# Substitutions in a nanobody designed against a putative pre-16S rRNA nuclease

The target was a putative pre-16S rRNA nuclease from Gammaproteobacteria, possibly a single domain of that protein. The site comprised a helix, neighbouring strands and loops, and residues near both chain ends. The binder was a 113-residue nanobody with three complementarity-determining regions (CDRs), numbered here sequentially rather than by an antibody scheme.

Target sequence: MPNQNLIALGFDFGMKRIGVAVGQTVTHSANAIAILKAQDGVPDWEKIKMLIETWHANVLVVGIPYNMDGSEQTLTFAARKFARKLQMRFGLPVSMVDERLTTIEAKRQWYEQGLTKRPQHLDNYAAKLILEQWLQEQKNE

Starting nanobody: EVQLVESGGGVVQPGGSLRLSCVASRILDDDFTIAWYRQTPGNQRDWLATIASSGRTIYADSVKGRFTVSRDNAKNTVYLQMNSLRPEDTALYYCRDQFYGYWGQGTLVTVSS

A model of the two together, with the target as the first chain:
């Protein structure tokens, strides 16, 4: 039987911008849906509330931006703080996903599509890949 | 750092029940989401259930209705109550901190007639 049909929002955290994607365990795919402005990592929480309510999200997923060697950086701590605030404000389960592989995969897909410039929409793409990685981890295989 | 220790595994007959515990070494329950996974030989770890610090839960379809996750924040402990156990539930069971990604060492559950 397939996994529970969960609706998830995925977040690509940044200090000035936060990419958002939505996905479902039933399709194991995600779509980028928003870029939220942030001030020092603080978004408009009402916009996130509206996204949760609009999509009926059951779970929130946040990318965790480690250095490539696995060590933590300033953005790593900020991303965890953002994840804690999501859990405290909305009460939903929050999971973090290691961004190192999704960043590499985003670059690979970018080059395979023949794109030579990295436009701002890559932030949306990162959120999609973060959430798709989480969705793959939820498969029972 | 967070250390997670699972316990409560053992041998049980089909249809039986077990309760697993996951004890965290730090008081982080207000800030953390904990998940249970299991692993059978030759396979990747399978997600089973997740519980937020609020107590809100989500379950894999394979265990929904049979397994229940709960938490006791005063004891820094998350529980996995497993009912109606089947031979295919035989596995090494792990808890994982979803914010830092720390794993416990696992506790073995064997369901055999």
């Amino acid at each position: 039987m397939p996994n529970q049909n969960l609706i998830a929002l995925g977040f690509d955290f940044g200090m000035k911008r936060i990419g958002v994607a939505v996905g479902q365990t039933v399709t194991h795919s995600a779509n980028a849906i928003a870029i939220l402005k942030a001030q020092d990592g603080v978004p408009d929480w009402e916009k996130i509330k509206m996204l949760i309510e609009t999509w009926h999200a059951n779970v929130l997923v946040v990318g965790i931006p480690y250095n490539m060697d696995g060590s933590e950086q300033t953005l790593t701590f900020a991303a965890r703080k953002f994840a804690r605030k999501l859990q405290m404000r909305f009460g939903l389960p929050v999971s973090m996903v290691d961004e190192r592989l999704t960043t590499i995969e985003a670059k690979r897909q970018w080059y395979e599509q023949g794109l030579t410039k990295r436009p701002q929409h890559l932030d949306n793409y990162a959120a999609k890949l973060i959430l798709e990685q989480w969705l793959q981890e939820q498969k029972n295989e | 750092e967070v250390q997670l220790v699972e316990s409560g595994g053992g041998v049980v007959q089909p249809g039986g029940s077990l309760r697993l515990s996951c004890v965290a070494s730090r008081i982080l329950d207000d800030d953390f989401t904990i998940a249970w996974y299991r692993q059978t030989p030759g396979n990747q770890r399978d997600w089973l259930a997740t519980i937020a610090s609020s107590g809100r839960t989500i379950y894999a379809d394979s265990v929904k209705g049979r397994f229940t996750v709960s938490r006791d924040n005063a004891k820094n402990t998350v529980y996995l109550q497993m009912n109606s156990l089947r031979p295919e539930d035989t596995a090494l069971y792990y808890c994982r901190d979803q914010f830092y990604g720390y794993w416990g060492q696992g506790t073995l559950v064997t369901v055999s007639s």

All structures and effects on binding came from computation, and none was measured experimentally. Initially, CDR1 lay by Arg84 and Gln87 of the target helix, CDR2 covered the target's Gly91–Pro93 loop, and CDR3 reached both the helix and the target's Val94–Met96 strand. A script chose the substitutions, all in the nanobody. Each variant was built on, and compared with, the best design up to that point, called the current lead.

## Gly101Leu

The sequence containing Gly101Leu was predicted to bind the target much more tightly and became the current lead. Gly101, in CDR3, had made no lasting contact, whereas leucine rested against target Ile64 and Met96. The gain probably came from covering this hydrophobic strand surface, which glycine had no side chain to reach.

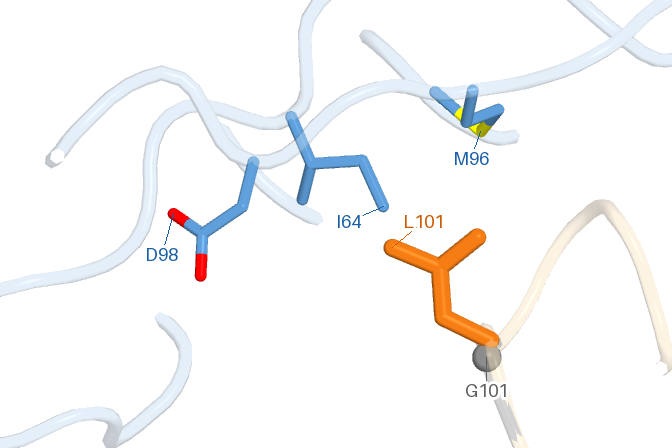
Gly101Leu is shown near target Ile64, Met96 and Asp98, with the old residue gray, the new one orange and target residues blue. Dashes in these pictures mark polar contacts in a single prediction; some don't hold up in repeat predictions, and the text doesn't count them.

## Ile58Trp

The modelled interaction between the target and the Ile58Trp variant suffered. In CDR2, isoleucine had nestled against target Leu6, Val59 and Pro93. Tryptophan instead met target Gln87 and Gly91–Pro93, hydrogen bonding to the Gly91 backbone. The nanobody shifted, and its framework lost contact with target Gln138 and Asn140. The indole was probably too large for the original niche, and new hydrogen bonds from nanobody Arg56 and Arg96 did not compensate.

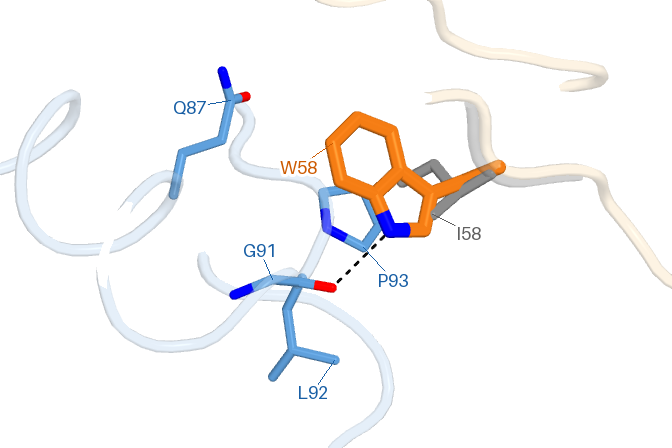
Ile58Trp is shown with target Gln87, Gly91, Leu92 and Pro93, the old binder overlaid on the new pose.

## Asp31Asn + Thr33His + Ser53Gln

Predicted binding with Asp31Asn + Thr33His + Ser53Gln worsened greatly, and the variant could not be placed reliably on the target. All three original residues, from CDR1 and CDR2, had hydrogen bonded to target Gln87, Asp31 through its backbone. Larger side chains at 33 and 53 may have crowded this network, but their separate effects were unknown.

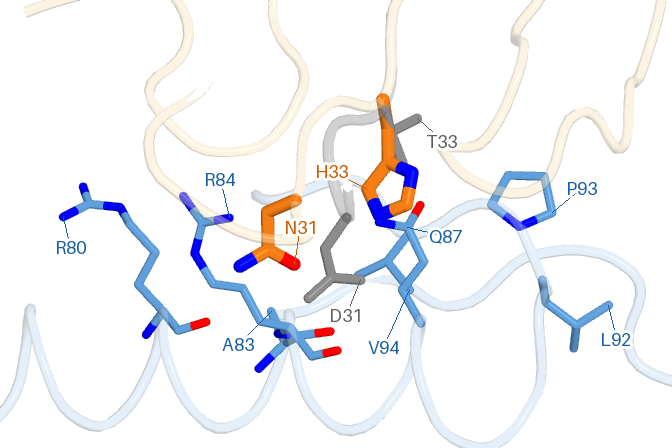
Asp31Asn and Thr33His are shown on the earlier design's pose, near target Arg84, Gln87, Pro93 and Val94.

## Phe99Ile

Phe99Ile, in CDR3, tended to improve predicted binding and was carried forward. Phenylalanine had lain against target Ala83, Arg84, Gln87 and Val94. Isoleucine kept the last two and also leaned on target Arg80 and Met96, suggesting that a branched aliphatic group fitted better between helix and strand. Nanobody Asp30 gained a salt bridge to target Arg84, while a hydrogen bond to target Gln87 was gained at Thr33 and lost at Ser53.

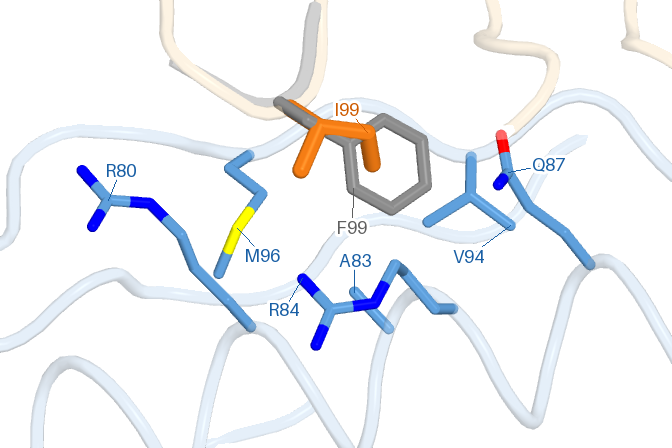
Phe99Ile is shown among target Arg80, Ala83, Arg84, Gln87, Val94 and Met96.

## Phe32Leu + Ala52Arg + Ile99Leu

The sequence containing Phe32Leu + Ala52Arg + Ile99Leu was predicted to bind far more loosely, with no dependable binding geometry. Phe32 had only grazed target Gln87, Ala52 had sat against target Pro93, and Ile99 had bridged helix and strand. A long, charged arginine might not have fitted where alanine had been, although either leucine could also have contributed.

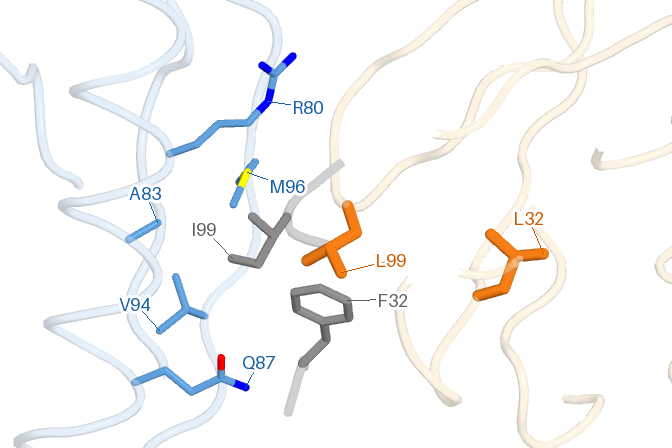
Ile99Leu and Phe32Leu are shown with target Arg80, Gln87, Val94 and Met96.

## Thr33Glu + Ile58Tyr + Tyr100Trp

The computed interaction with the Thr33Glu + Ile58Tyr + Tyr100Trp variant suffered severely, leaving its placement uncertain. Thr33 had hydrogen bonded to target Gln87 and the Val94 backbone, Ile58 had contacted target Leu6 and Val59, and Tyr100 had rested on target Arg80. Every replacement was larger, so crowding was plausible, though none could be singled out.

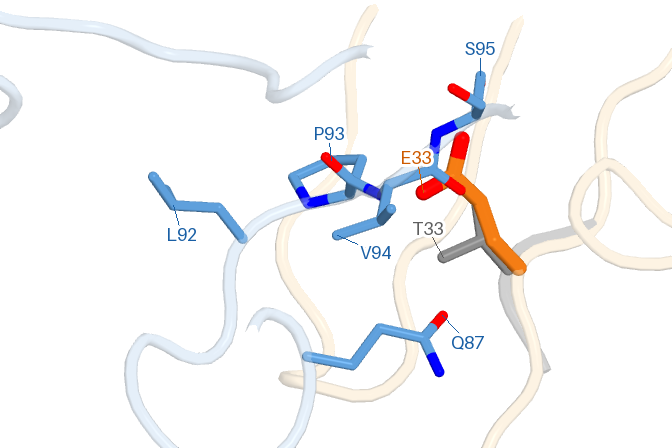
Thr33Glu is shown on the earlier design's pose, beside target Gln87, Pro93 and Val94.

## Ile99Val

Predicted binding with Ile99Val worsened sharply. Valine retained target Arg80 and Met96 but no longer reached Gln87 or Val94, and nanobody Asp30 stopped resting against target Arg84. Although only one carbon smaller than isoleucine, valine apparently left the space between helix and strand underfilled.

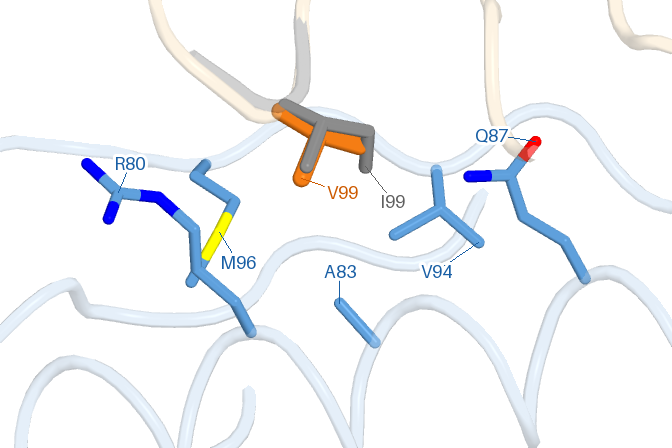
Ile99Val is shown with target Arg80, Gln87, Val94 and Met96.

## Arg56Phe

Arg56Phe tended to worsen predicted binding by a wide margin, and no trustworthy complex emerged. Arg56, in CDR2, had lain against target Leu92. A rigid ring may have suited this loop less than a flexible, charged chain, but that modest contact did not explain so large an effect.

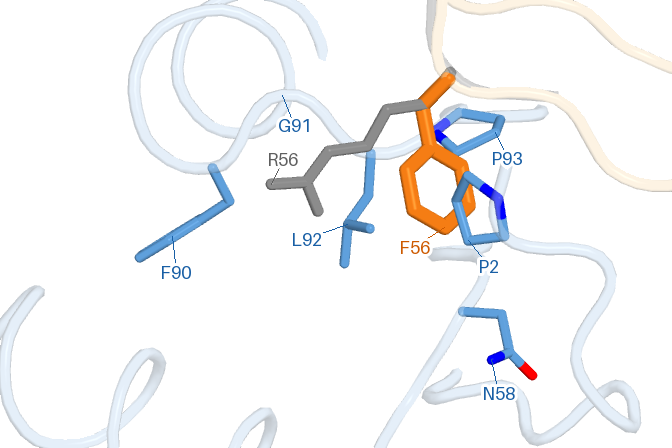
Arg56Phe is shown near target Asn58, Phe90, Gly91, Leu92 and Pro93.

## Ile99Trp

The sequence containing Ile99Trp was predicted to bind much more loosely. Tryptophan exchanged target Arg80 for Ala83 and Arg84 and added a hydrogen bond to the target Val94 backbone. Nanobody Ser53 regained its bond to target Gln87, but Thr33 lost its backbone bond to that residue and its packing against target Val94. The bulky ring may have gained its contacts at the expense of CDR1.

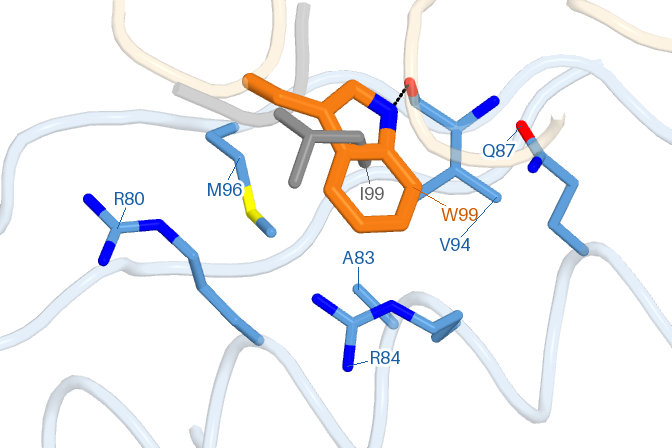
Ile99Trp is shown among target Ala83, Arg84, Gln87, Val94 and Met96.

## Asp31Ser + Thr33Lys + Arg56Gly

The modelled interaction with the Asp31Ser + Thr33Lys + Arg56Gly variant suffered heavily, and its orientation was unresolved. Asp31 had only brushed target Gln87, but lysine replaced the short hydroxyl side chain held between target Gln87 and Val94, and glycine removed the side chain facing target Leu92. Either of these two changes could have been costly.

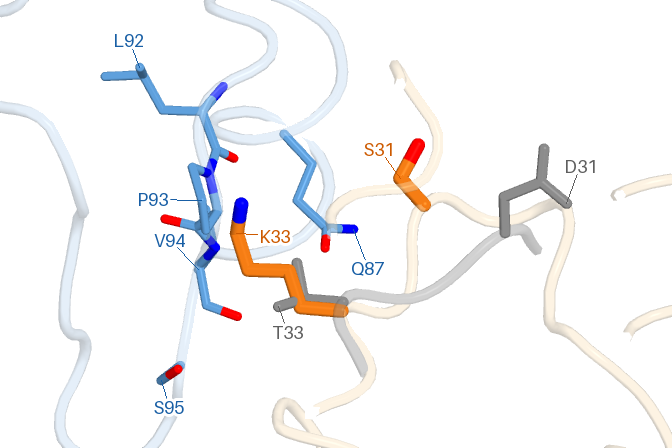
Thr33Lys and Asp31Ser are shown on the earlier design's pose, near target Gln87, Pro93 and Val94.

## Asp30Ser

Predicted binding with Asp30Ser held about level, and the current lead was retained. Serine gave up the CDR1 salt bridge to target Arg84 and made no persistent contact, while framework Ser62 gained a hydrogen bond to target Asn140. Either the bridge contributed little here or the distant gain offset it.

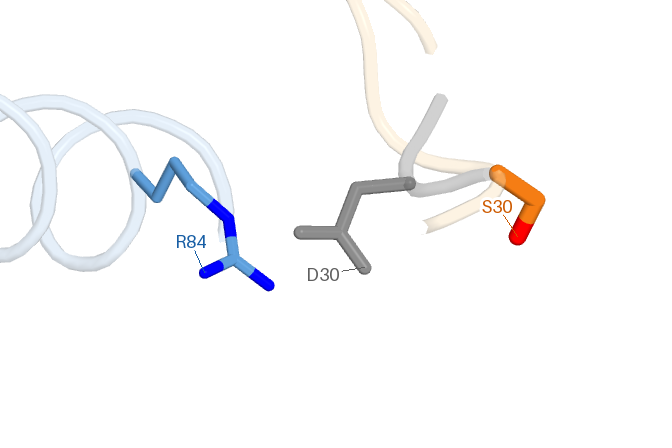
Asp30Ser is shown with target Arg84.

## Leu28Pro + Asp31Asn + Phe32Met

Leu28Pro + Asp31Asn + Phe32Met tended to improve predicted binding, and all three were carried forward. Proline came just within reach of target Arg84, which leucine had not contacted, and positions 31 and 32 still only skimmed target Gln87. The salt bridge to target Arg84 passed from nanobody Asp30 to Asp29. With so little direct contact, the benefit may have reflected a reshaped CDR1, and no single substitution could be credited.

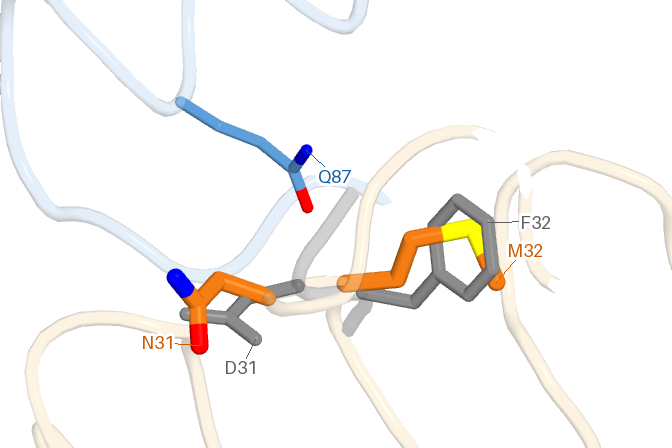
Phe32Met and Asp31Asn are shown beside target Gln87.

## Ala52Val + Arg56Tyr + Ile99Phe

The sequence containing Ala52Val + Arg56Tyr + Ile99Phe was predicted to bind far more loosely and had no credible docked arrangement. Ala52 and Arg56 had covered the target's Leu92–Pro93 segment, and Ile99 had spanned helix and strand. Aromatic residues at 56 and 99 had each fared poorly before, so the effect of valine at 52 remained unknown.

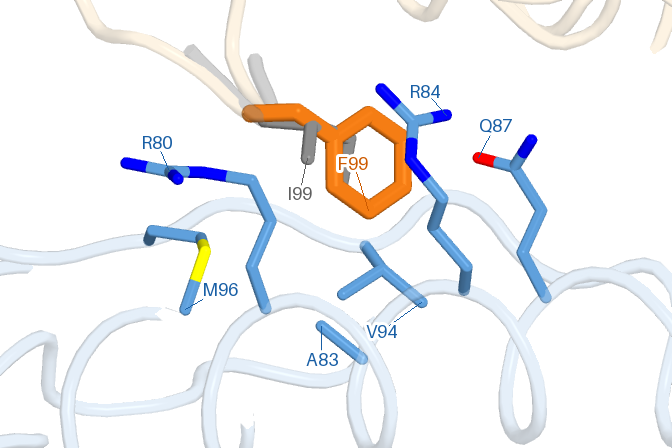
Ile99Phe is shown among target Arg80, Gln87, Val94 and Met96.

## Asp29Phe

The computed interaction between the target and the Asp29Phe variant suffered. Asp29 had formed the salt bridge to target Arg84, and phenylalanine found no stable partner. Nanobody Asn31 gained a backbone hydrogen bond to target Gln87, which apparently did not make up for the lost charge pair.

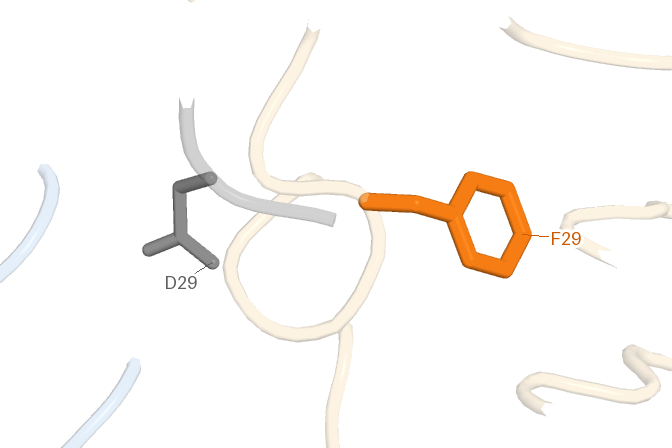
Asp29Phe is shown with the old binder overlaid on the new pose and no target residue close enough to draw.

## Asp29Phe + Thr33Ser + Thr57Ala

Predicted binding with Asp29Phe + Thr33Ser + Thr57Ala improved, and this variant became the current lead. Phe29 again lacked a partner, but nanobody Asp30 now supplied a salt bridge and a backbone hydrogen bond to target Arg84, with Asn31 alongside. Ser33 kept hydrogen bonds to target Gln87 and the Val94 backbone while shedding threonine's packing against Pro93 and Val94. Position 57, in CDR2, made no lasting contact before or after. Because Asp29Phe alone had been unfavorable, the gain needed at least one of the other substitutions, perhaps by letting CDR1 settle differently.

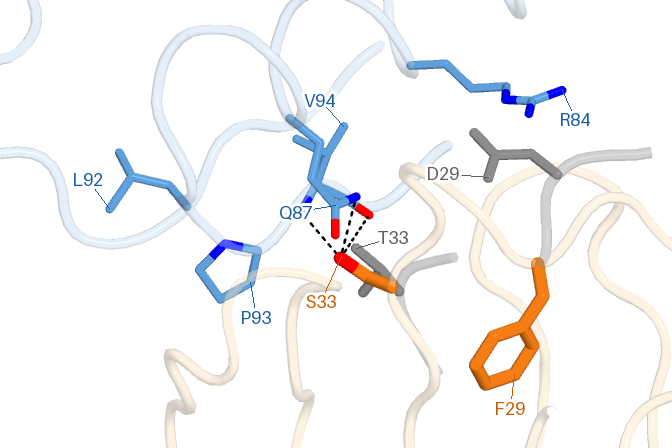
Thr33Ser and Asp29Phe are shown with target Arg84, Gln87, Pro93 and Val94.

## Gln98Tyr

Gln98Tyr tended to worsen predicted binding greatly. Gln98, in CDR3, had hydrogen bonded to target Ser95 and paired backbone to backbone with target Met96. Tyrosine lay against target Val94 and Ser95 but made neither bond, suggesting that ring packing could not replace polar pairing along this strand.

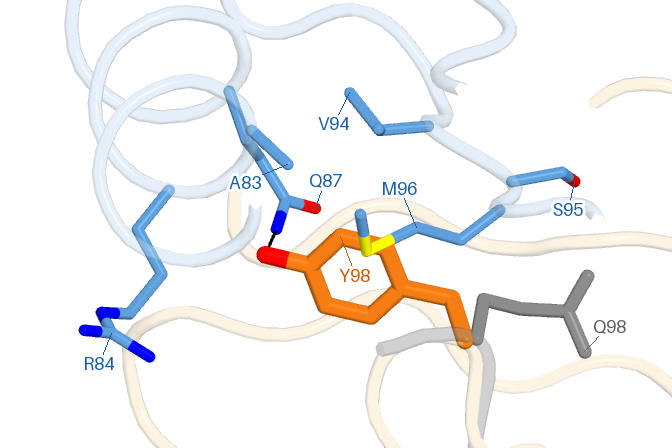
Gln98Tyr is shown beside target Val94, Ser95 and Met96.

## Asn31Asp + Met32Tyr + Ile99Phe

The sequence containing Asn31Asp + Met32Tyr + Ile99Phe was predicted to bind more loosely. Asp31 formed a salt bridge to target Arg84 but lost asparagine's contact with target Met88, and Tyr32 also reached Arg84. Phe99 added contacts with target Ala83 and Val94. However, nanobody Asp30 lost both its bonds to target Arg84. That loss or the returning phenylalanine may have outweighed the gains.

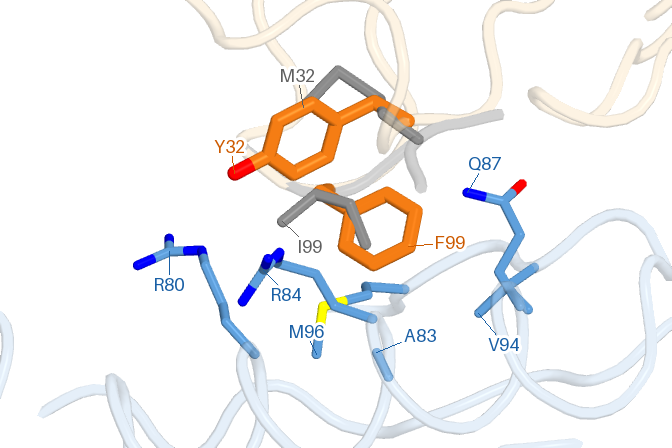
Ile99Phe and Met32Tyr are shown with target Ala83, Arg84, Gln87, Val94 and Met96.

## Ile99Val + Tyr100Arg + Leu101Trp

The modelled interaction with the Ile99Val + Tyr100Arg + Leu101Trp variant suffered greatly, and no reliable complex was obtained. The original CDR3 residues had together covered target Arg80, Arg84, Ile64 and Met96. Ile99Val had already been very costly alone. Arg100 might also have repelled target Arg80, and Trp101 might have overfilled the hydrophobic patch.

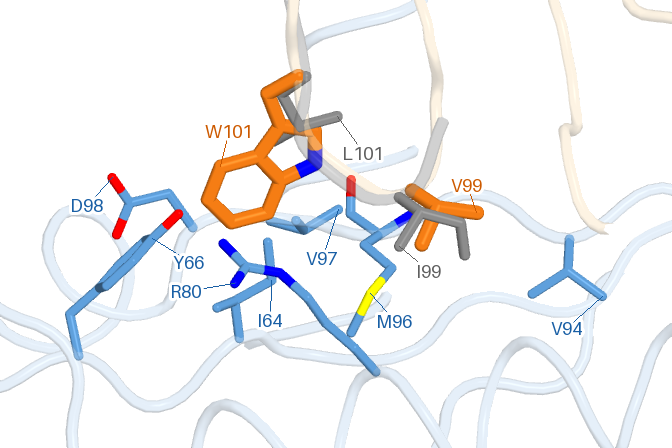
Leu101Trp and Ile99Val are shown on the earlier design's pose, near target Ile64, Arg80, Val94 and Met96.

## The final design and what the target favored

The best design carried Leu28Pro + Asp29Phe + Asp31Asn + Phe32Met + Thr33Ser + Thr57Ala + Phe99Ile + Gly101Leu. It was predicted to bind far better than the starting nanobody, with a confidently modelled interface.

Final nanobody: EVQLVESGGGVVQPGGSLRLSCVASRIPFDNMSIAWYRQTPGNQRDWLATIASSGRAIYADSVKGRFTVSRDNAKNTVYLQMNSLRPEDTALYYCRDQIYLYWGQGTLVTVSS

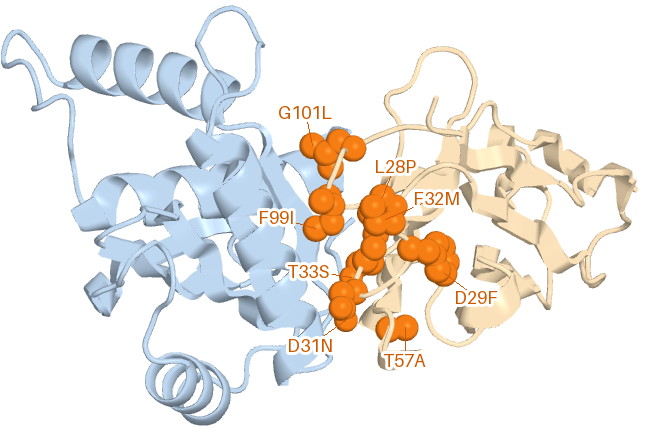
The final complex is shown with the target pale blue, the nanobody pale orange and side chains differing from the start as orange spheres.

The predictions favored medium-sized aliphatic side chains on the target's hydrophobic surfaces: Leu101 against target Ile64 and Met96, Ile99 between helix and strand, and Ile58 against target Leu6, Val59 and Pro93. Position 99 was sensitive to size, with isoleucine preferred to valine, phenylalanine and tryptophan.

Among polar contacts, the predictions favored Gln98 along target Ser95 and Met96, and small hydroxyl residues at 33 and 53 beside target Gln87. Each successive lead from Phe99Ile onward offered a CDR1 aspartate to target Arg84, although its position varied and one removal was tolerated. Framework Trp47 and Asp61 also contacted the target's terminal regions but were never varied.

The clearest changes to avoid were the aromatic replacements tested singly at 56, 58, 98 and 99, and shortening Ile99. Larger residues at 33 and 52 also accompanied poor predictions, although only in combination with other substitutions.